The starting design is an antibody Fv against septation protein SpoVG from Mycoplasmatota, and it sits across the target's strands and loops using both chains.

Target sequence: MNVTGVKVYKIEGKDKLRATATITFDNAFMVHGLKVIEGEEGLFVVMPAVKKNGMFKDIAHPVTSEMRNEIVTAVLEEFQKL

Starting design: VH: EVQLQQSGAELVKPGASVKISCKASGYTFTSYNMNWVKQSRGKSLEWIGYIDPDTGDTNYNQRFKGKATLTVDKSSSTAYIQLNSLTSEDSAVYYCARDLGEYIHVFAYWGQGTSVTVSS VL: DIVMTQTTSSLSASLGDRVTISCRASQDLYRGPNWYQQKPDGTVKLLLYYADRLRSGVPSRFSGSGSGTDYSLTISNLEPEDIATYYCQQYSDDSWTFGGGTKLEIK

Predicted starting complex, target first:
């Protein structure tokens, strides 16, 4: 399963939230609601999540490190073009 | 500079309660969860729970429900853990730790630790 | 719960050495582990997170690697202040769990 498309939507005027992202796998499955967050330690790509007990809990996420790295890299590379 | 300053060591008897403080400075206290971690002598670290200082909402490790109560005082930027019905099993060093925000679940800043000794 | 295993409980090394500390998870970690240093006086610091992201202010002689279930922390050019116990840690759904720790001594 491979990332075959990435769309990143830059957000202005938010303190920490810099973008939202949508990824497509194998030209067949689309996941919305990824975010690019700028924290104290720099940029992070976070998975779609819901807030529960004061913390965001992922509702869609990779289960292997390889897939996570592919997603993060694709999103950050696309974000940097903006 | 972010600092977490904990209260001093406690020597207590079985059955008593103890309350440990963690005073935060160098950041907006209500913007980050405060976590508590236990380390028994010769053992690894155990997560106890966190509190959202803005809302007072808590989430506990199931193993510590009924043992630990987490609170905050917003006006003094201080988090507290109260440990009840102390036994020798509660003898440990207790740390407060702050994360990097609600999306980034790592303990980036730690207090110096508070030693609790429960002696019979 | 995901079990984090550090099979080496203690290591001895010489100043200037390159040291590798291992950590194994009972299942794949999608975020990778975090690494903490605990000095003999009890002081705890975050070194790396998400397997290989270096915390700001941490010396570059510290690095992380690994994927899936197998991860490591490497300290190159060992210095006296690196005497500590090193813990790996993971977070998944309502659970932070730590490895048993690896004590590093200079000999």
């Amino acid at each position: 399963m491979n990332v075959t498309g990435v769309k990143v939507y830059k957000i202005e005027g938010k303190d920490k939230l810099r973008a939202t992202a949508t990824i497509t796998f194998d030209n067949a499955f689309m996941v919305h609601g990824l975010k690019v967050i700028e924290g104290e330690e720099g940029l992070f790509v976070v998975m779609p999540a819901v807030k529960k007990n004061g913390m965001f809990k992922d509702i869609a996420h990779p289960v292997t490190s390889e897939m996570r790295n592919e997603i993060v890299t694709a999103v950050l590379e696309e974000f940097q073009k903006l | 500079e972010v600092q977490l300053q904990q209260s001093g060591a406690e020597l207590v008897k079985p059955g008593a309660s103890v309350k440990i403080s963690c005073k935060a400075s160098g950041y907006t206290f209500t913007s980050y969860n405060m976590n508590w971690v236990k380390q028994s002598r010769g053992k690894s670290l155990e997560w106890i729970g966190y509190i959202d200082p803005d809302t007072g909402d808590t989430n506990y490790n199931q193993r510590f429900k009924g043992k630990a109560t987490l609170t905050v005082d917003k006006s003094s930027s201080t988090a507290y853990i109260q440990l009840n019905s102390l036994t020798s099993e509660d003898s440990a060093v207790y740390y407060c730790a702050r994360d990097l925000g609600e999306y980034i679940h790592v303990f980036a800043y730690w207090g110096q630790g508070t030693s609790v000794t429960v002696s019979s | 719960d995901i079990v984090m295993t550090q099979t080496t409980s203690s290591l001895s090394a010489s100043l200037g050495d390159r040291v590798t500390i291992s950590c194994r998870a009972s299942q794949d970690l999608y975020r990778g582990p975090n690494w903490y240093q605990q000095k003999p006086d009890g002081t705890v610091k975050l070194l790396l997170y998400y397997a290989d992201r270096l915390r700001s202010g941490v010396p570059s002689r510290f690095s992380g690697s690994g994927s899936g279930t197998d991860y490591s922390l490497t300290i190159s050019n060992l210095e006296p202040e690196d005497i500590a116990t090193y813990y790996c840690q993971q977070y998944s759904d309502d659970s932070w769990t730590f490895g048993g720790g690896t004590k590093l001594e200079i000999k």

All structures and binding effects described here are computed, not measured. Binder residues carry H: or L: for the heavy or light chain, numbered sequentially along each; target residues have no prefix.

CDR-H3 lies against I37, F44, V46 and F56, while H:R98 and L:R55 form salt bridges with E40 and E41, respectively. H:Y50, H:H105 and L:W96 surround M55, and L:Y30 rests along H61 to V63. Each mutant is made from the baseline, the best design so far, and only improvements carry forward.

## H:R98Y + L:D28E

The predicted effect of H:R98Y + L:D28E is strongly unfavorable for binding. H:R98 pairs with E40, whereas L:D28 only grazes V63 and T64. Losing the salt bridge is a plausible cause, but the mutant cannot be placed reliably on the target, and neither substitution is tested alone.

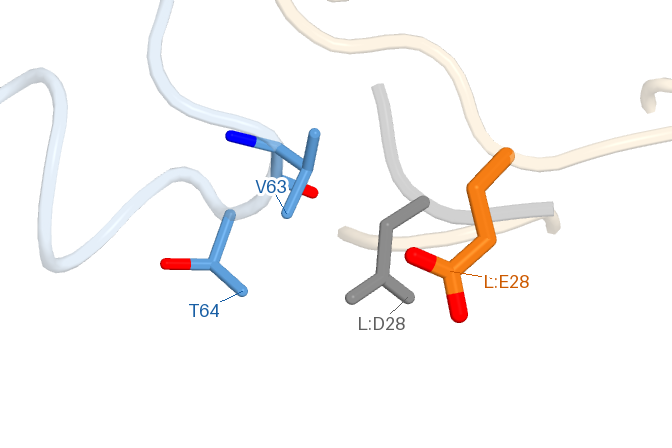
L:D28E near V63 and T64, with the old side chain gray, the new one orange and target residues blue. Only one of the repeated predictions is pictured each time, with dashes for its possible hydrogen bonds; the text counts only contacts that most of the models share.

## L:R53L

L:R53L is likely neutral for binding, so the baseline stays. In CDR-L2, leucine keeps arginine's contact with F44 but loses its hydrogen bonds to the E41 and L43 backbone. The binder shifts, and new bonds from H:Y50 and H:N59 to the G54 and N53 backbone may compensate.

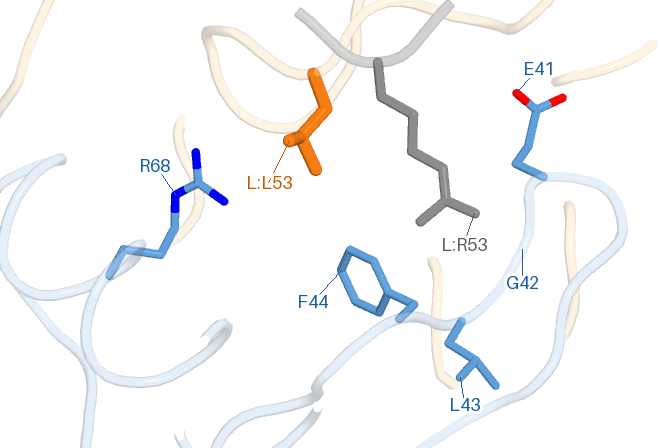
L:R53L beside E41, L43 and F44.

## L:S56N

Under L:S56N, predicted affinity goes up, and this mutant becomes the baseline. The CDR-L2 residue keeps its backbone hydrogen bond to E41 and now also lies against that glutamate. So small a change in contacts does not firmly explain the gain.

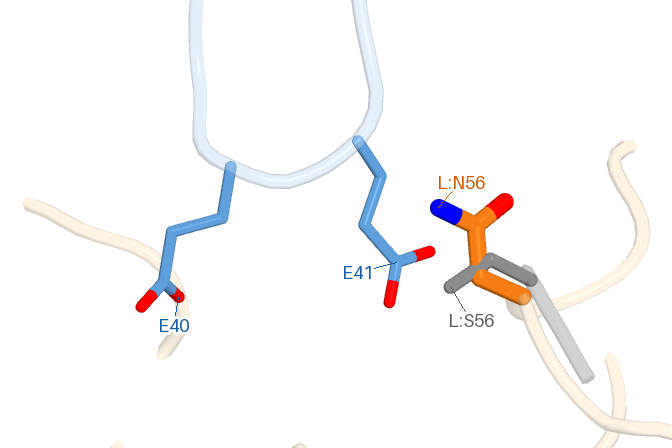
L:S56N beside E40 and E41.

## H:G101E

Per the model, H:G101E probably boosts affinity, and it joins the baseline. This CDR-H3 glycine has no stable target contact. Glutamate forms a salt bridge with K16, touches G39 and hydrogen-bonds to the E40 backbone, which plausibly anchors the loop. Elsewhere, H:Y32 gains a hydrogen bond to K16, and H:D52 replaces H:E102 as the partner of K51.

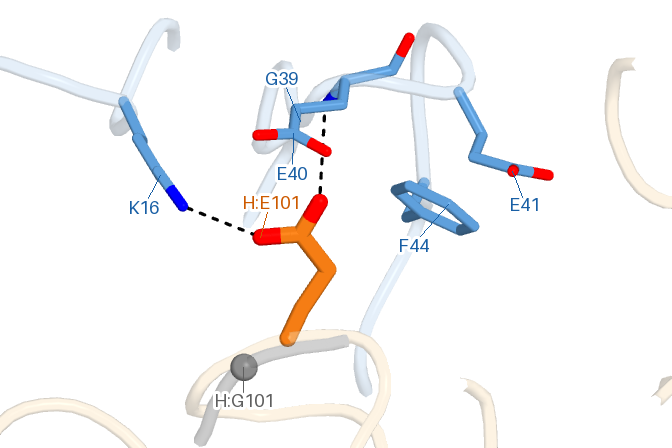
H:G101E among K16, G39 and E40.

## L:R31K

L:R31K comes out neutral for predicted binding and is not kept. The CDR-L1 arginine forms a salt bridge with D58, while lysine only brushes D58 and R68. Either the bridge contributes little or a nearby positive charge is enough.

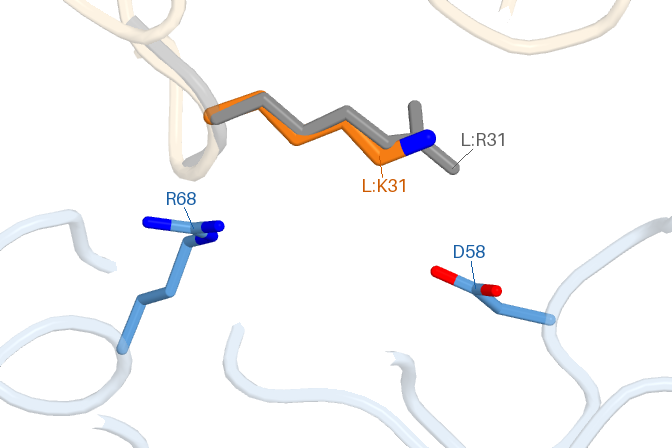
L:R31K near D58 and R68.

## L:Y91M

Relative to the baseline, L:Y91M is expected to be detrimental to binding. The CDR-L3 tyrosine rests against M55, while methionine finds no lasting contact. That loss may explain the decline, together with the disappearance of the salt bridge between L:D94 and K57.

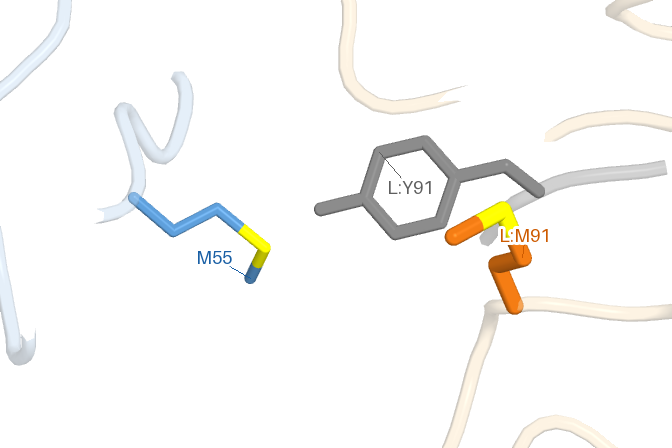
L:Y91M beside M55.

## H:L100T

Under H:L100T, modelled affinity falls sharply. Leucine in CDR-H3 packs against E41 and F44, but the shorter, more polar threonine scarcely reaches E40 and E41. L:Y49 also leaves F44, suggesting that leucine's bulk supports a shared hydrophobic patch.

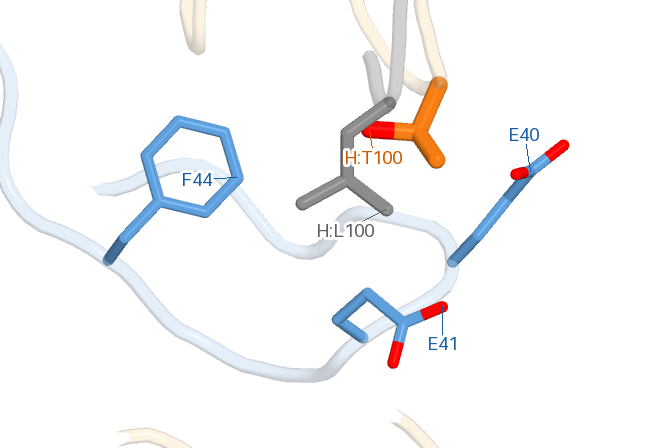
H:L100T near E40, E41 and F44.

## H:Y32I

The model suggests that H:Y32I probably does not alter affinity, so the baseline stands. Isoleucine gives up the CDR-H1 tyrosine's hydrogen bond to K16 and offers nothing in return. The bond appears dispensable, perhaps because H:E101 already engages that lysine.

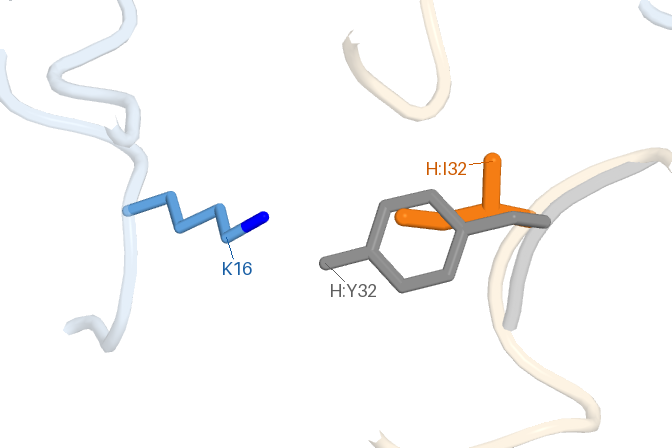
H:Y32I near K16.

## L:Y49N + L:D94G

The computed effect of L:Y49N + L:D94G is highly unfavorable for binding. Framework residue L:Y49 hydrogen-bonds to E41 and lies against F44, while L:D94 in CDR-L3 pairs with K57. Neither replacement holds a target contact, and the binder shifts. Either loss could be responsible.

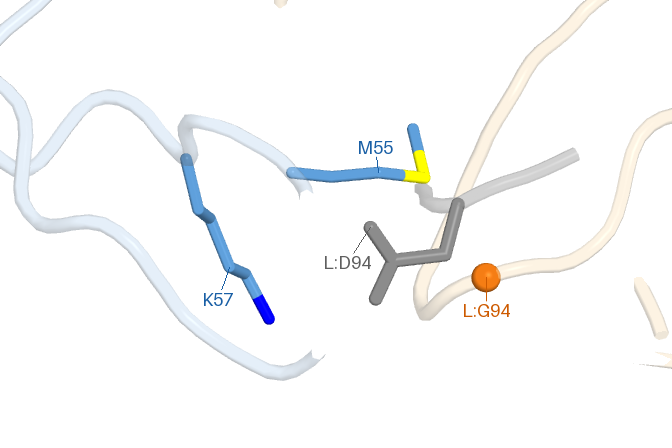
L:D94G near M55 and K57.

## H:Y103L + L:D94S

H:Y103L + L:D94S is predicted to be detrimental to binding. Leucine keeps the CDR-H3 tyrosine's contacts with I37, V46 and F56 but loses K35. Serine gives up the K57 salt bridge and merely skims M55. Both mutants lacking L:D94 fare worse, which hints that its charge matters, though each carries a second substitution.

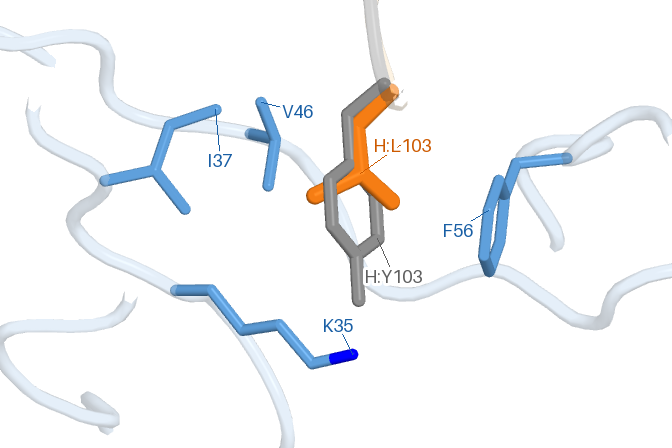
H:Y103L among K35, I37, V46 and F56.

## L:Y30D

With L:Y30D, predicted affinity drops steeply. The CDR-L1 tyrosine hydrogen-bonds to D58 and spreads over H61 to T64. Aspartate, in a shifted pose, forms a salt bridge with K57 and hydrogen bonds to H61. These polar contacts apparently cannot replace the broad packing of a ring.

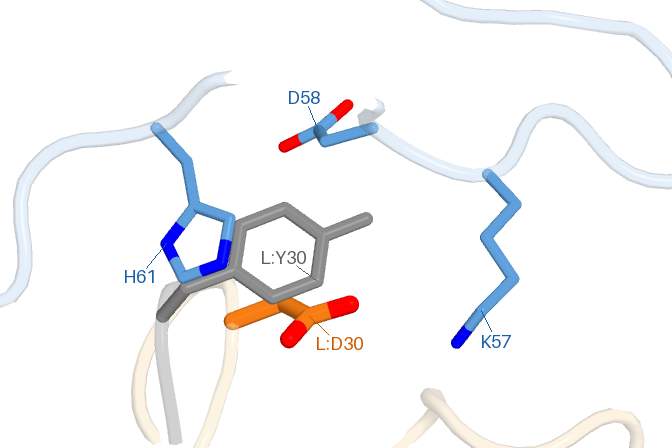
L:Y30D near K57, D58 and H61, with the old binder laid onto the new pose.

## H:E101S + L:N56S

Per the model, H:E101S + L:N56S probably lowers affinity. H:S101 loses glutamate's contacts with K16, G39 and E40, while L:S56 retains both the backbone bond and the packing with E41. The contacts point to the heavy-chain change, but the light-chain reversion also undoes an earlier gain.

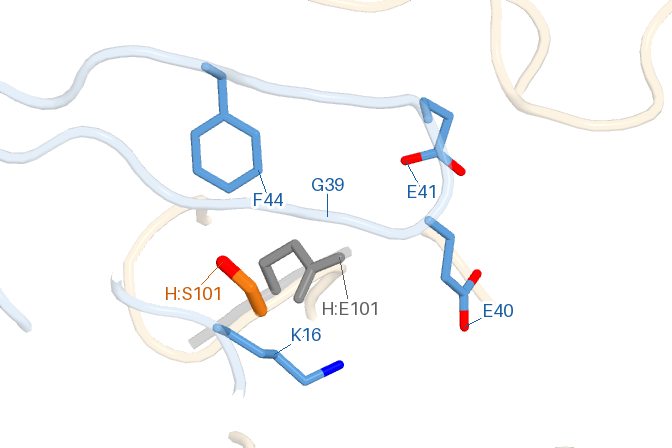
H:E101S near K16, G39 and E40.

## L:W96L

For L:W96L, the predicted effect on binding is strongly unfavorable. Both side chains touch M55 from CDR-L3, so the direct contact does not explain it. However, H:N33, H:Y50 and H:D52 lose contacts with N53 and G54, suggesting that the large tryptophan helps position the neighboring heavy chain.

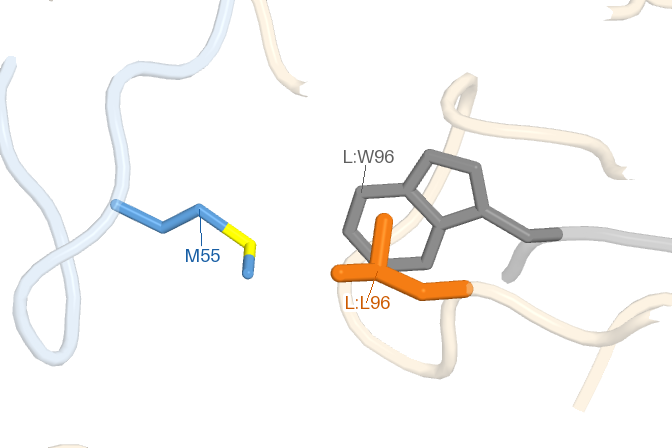
L:W96L beside M55.

## H:L100P + L:N56S

Compared with the baseline, H:L100P + L:N56S is expected to be very detrimental to binding. Proline loses leucine's packing with E41 and F44, and L:S56 touches E41 without its backbone bond. The result echoes H:L100T, although proline's restricted backbone and the reversion may both contribute.

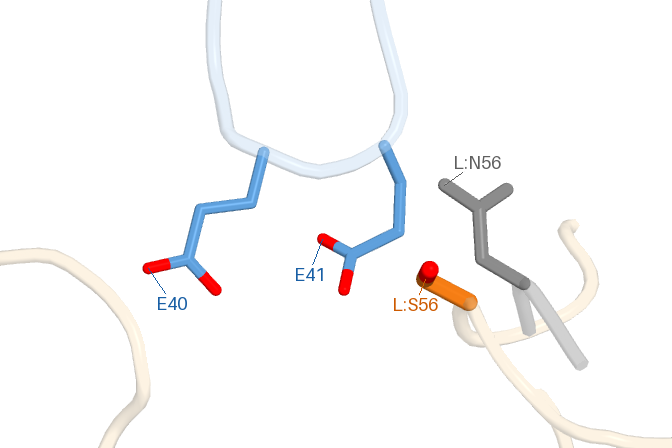
L:N56S beside E40 and E41.

## H:E102P + H:Y103E

Under H:E102P + H:Y103E, computed affinity rises, and both substitutions enter the baseline. Proline keeps the contact with F56 and may stiffen CDR-H3. H:E103 gives up K35 and V46, stays against I37 and F56, and adds a second salt bridge to K16. L:Y50 also gains contact with F44. The extra charge pair is a reasonable explanation, but neither substitution can be credited alone.

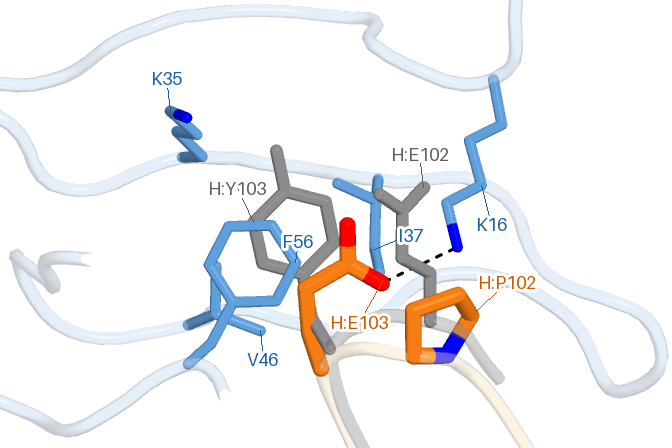
H:E102P + H:Y103E among K16, K35, I37, V46 and F56.

## H:Y50I + L:Y30W

In the model, H:Y50I + L:Y30W probably leaves affinity unchanged, and the pair is not kept. Isoleucine in CDR-H2 still touches M55 but loses the hydrogen bond to the N53 backbone. Tryptophan keeps tyrosine's coverage of H61 to T64, adds M47, D58 and R68, and hydrogen-bonds to H61. Meanwhile, H:E103 loses its bridge to K16, so gains and losses may cancel.

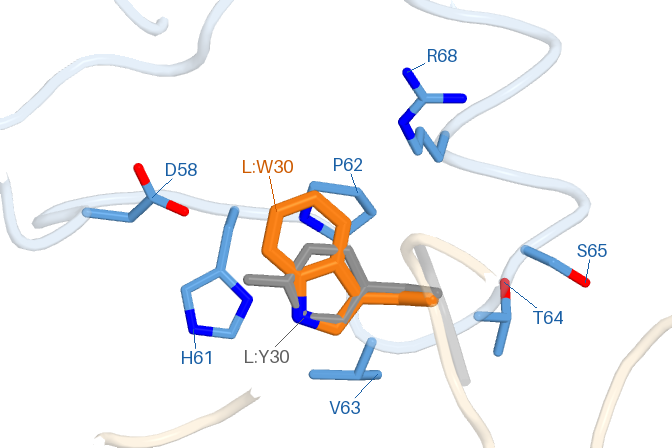
L:Y30W along H61 to T64, with D58 and R68.

## L:G32D

The modelled effect of L:G32D is strongly unfavorable for binding. The CDR-L1 glycine has no persistent target contact. Aspartate gains a hydrogen bond to S65, but L:D28 loses its contacts with T64 and S65, and H:P102 leaves F56. Adding a charged side chain here may disturb the loop's shape.

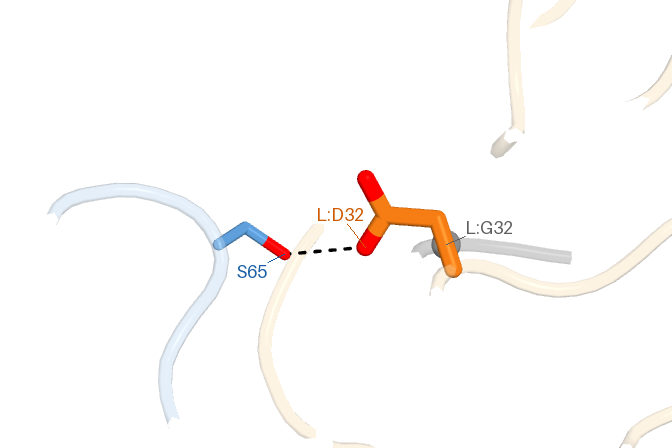
L:G32D near S65.

## The final design and what the target wants

The best design carries H:G101E + H:E102P + H:Y103E + L:S56N. It is predicted to bind far better than the start, with a confidently modelled interface.

Final design: VH: EVQLQQSGAELVKPGASVKISCKASGYTFTSYNMNWVKQSRGKSLEWIGYIDPDTGDTNYNQRFKGKATLTVDKSSSTAYIQLNSLTSEDSAVYYCARDLEPEIHVFAYWGQGTSVTVSS VL: DIVMTQTTSSLSASLGDRVTISCRASQDLYRGPNWYQQKPDGTVKLLLYYADRLRNGVPSRFSGSGSGTDYSLTISNLEPEDIATYYCQQYSDDSWTFGGGTKLEIK

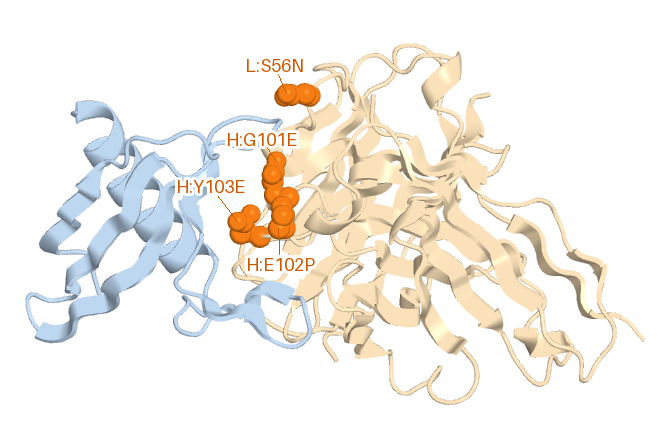
The final complex, with the target pale blue, the binder pale orange and side chains that differ from the start as orange spheres.

The predictions favor acidic side chains facing K16: glutamate at H:101, and another at H:103 when accompanied by proline at H:102. Around E40 and E41, they favor asparagine at L:56 and support keeping H:R98 and L:Y49. The evidence for those last two, as for L:D94 opposite K57, comes only from double mutants.

They also favor bulky packing groups at three patches: leucine at H:100 against E41 and F44, the aromatics L:Y91 and L:W96 around M55, and a large ring at L:30 along H61 to T64. Avoid shrinking these side chains or putting aspartate in place of L:G32, even when a new polar contact appears. L:R31K, L:R53L and H:Y32I appear tolerated, but offer no predicted gain.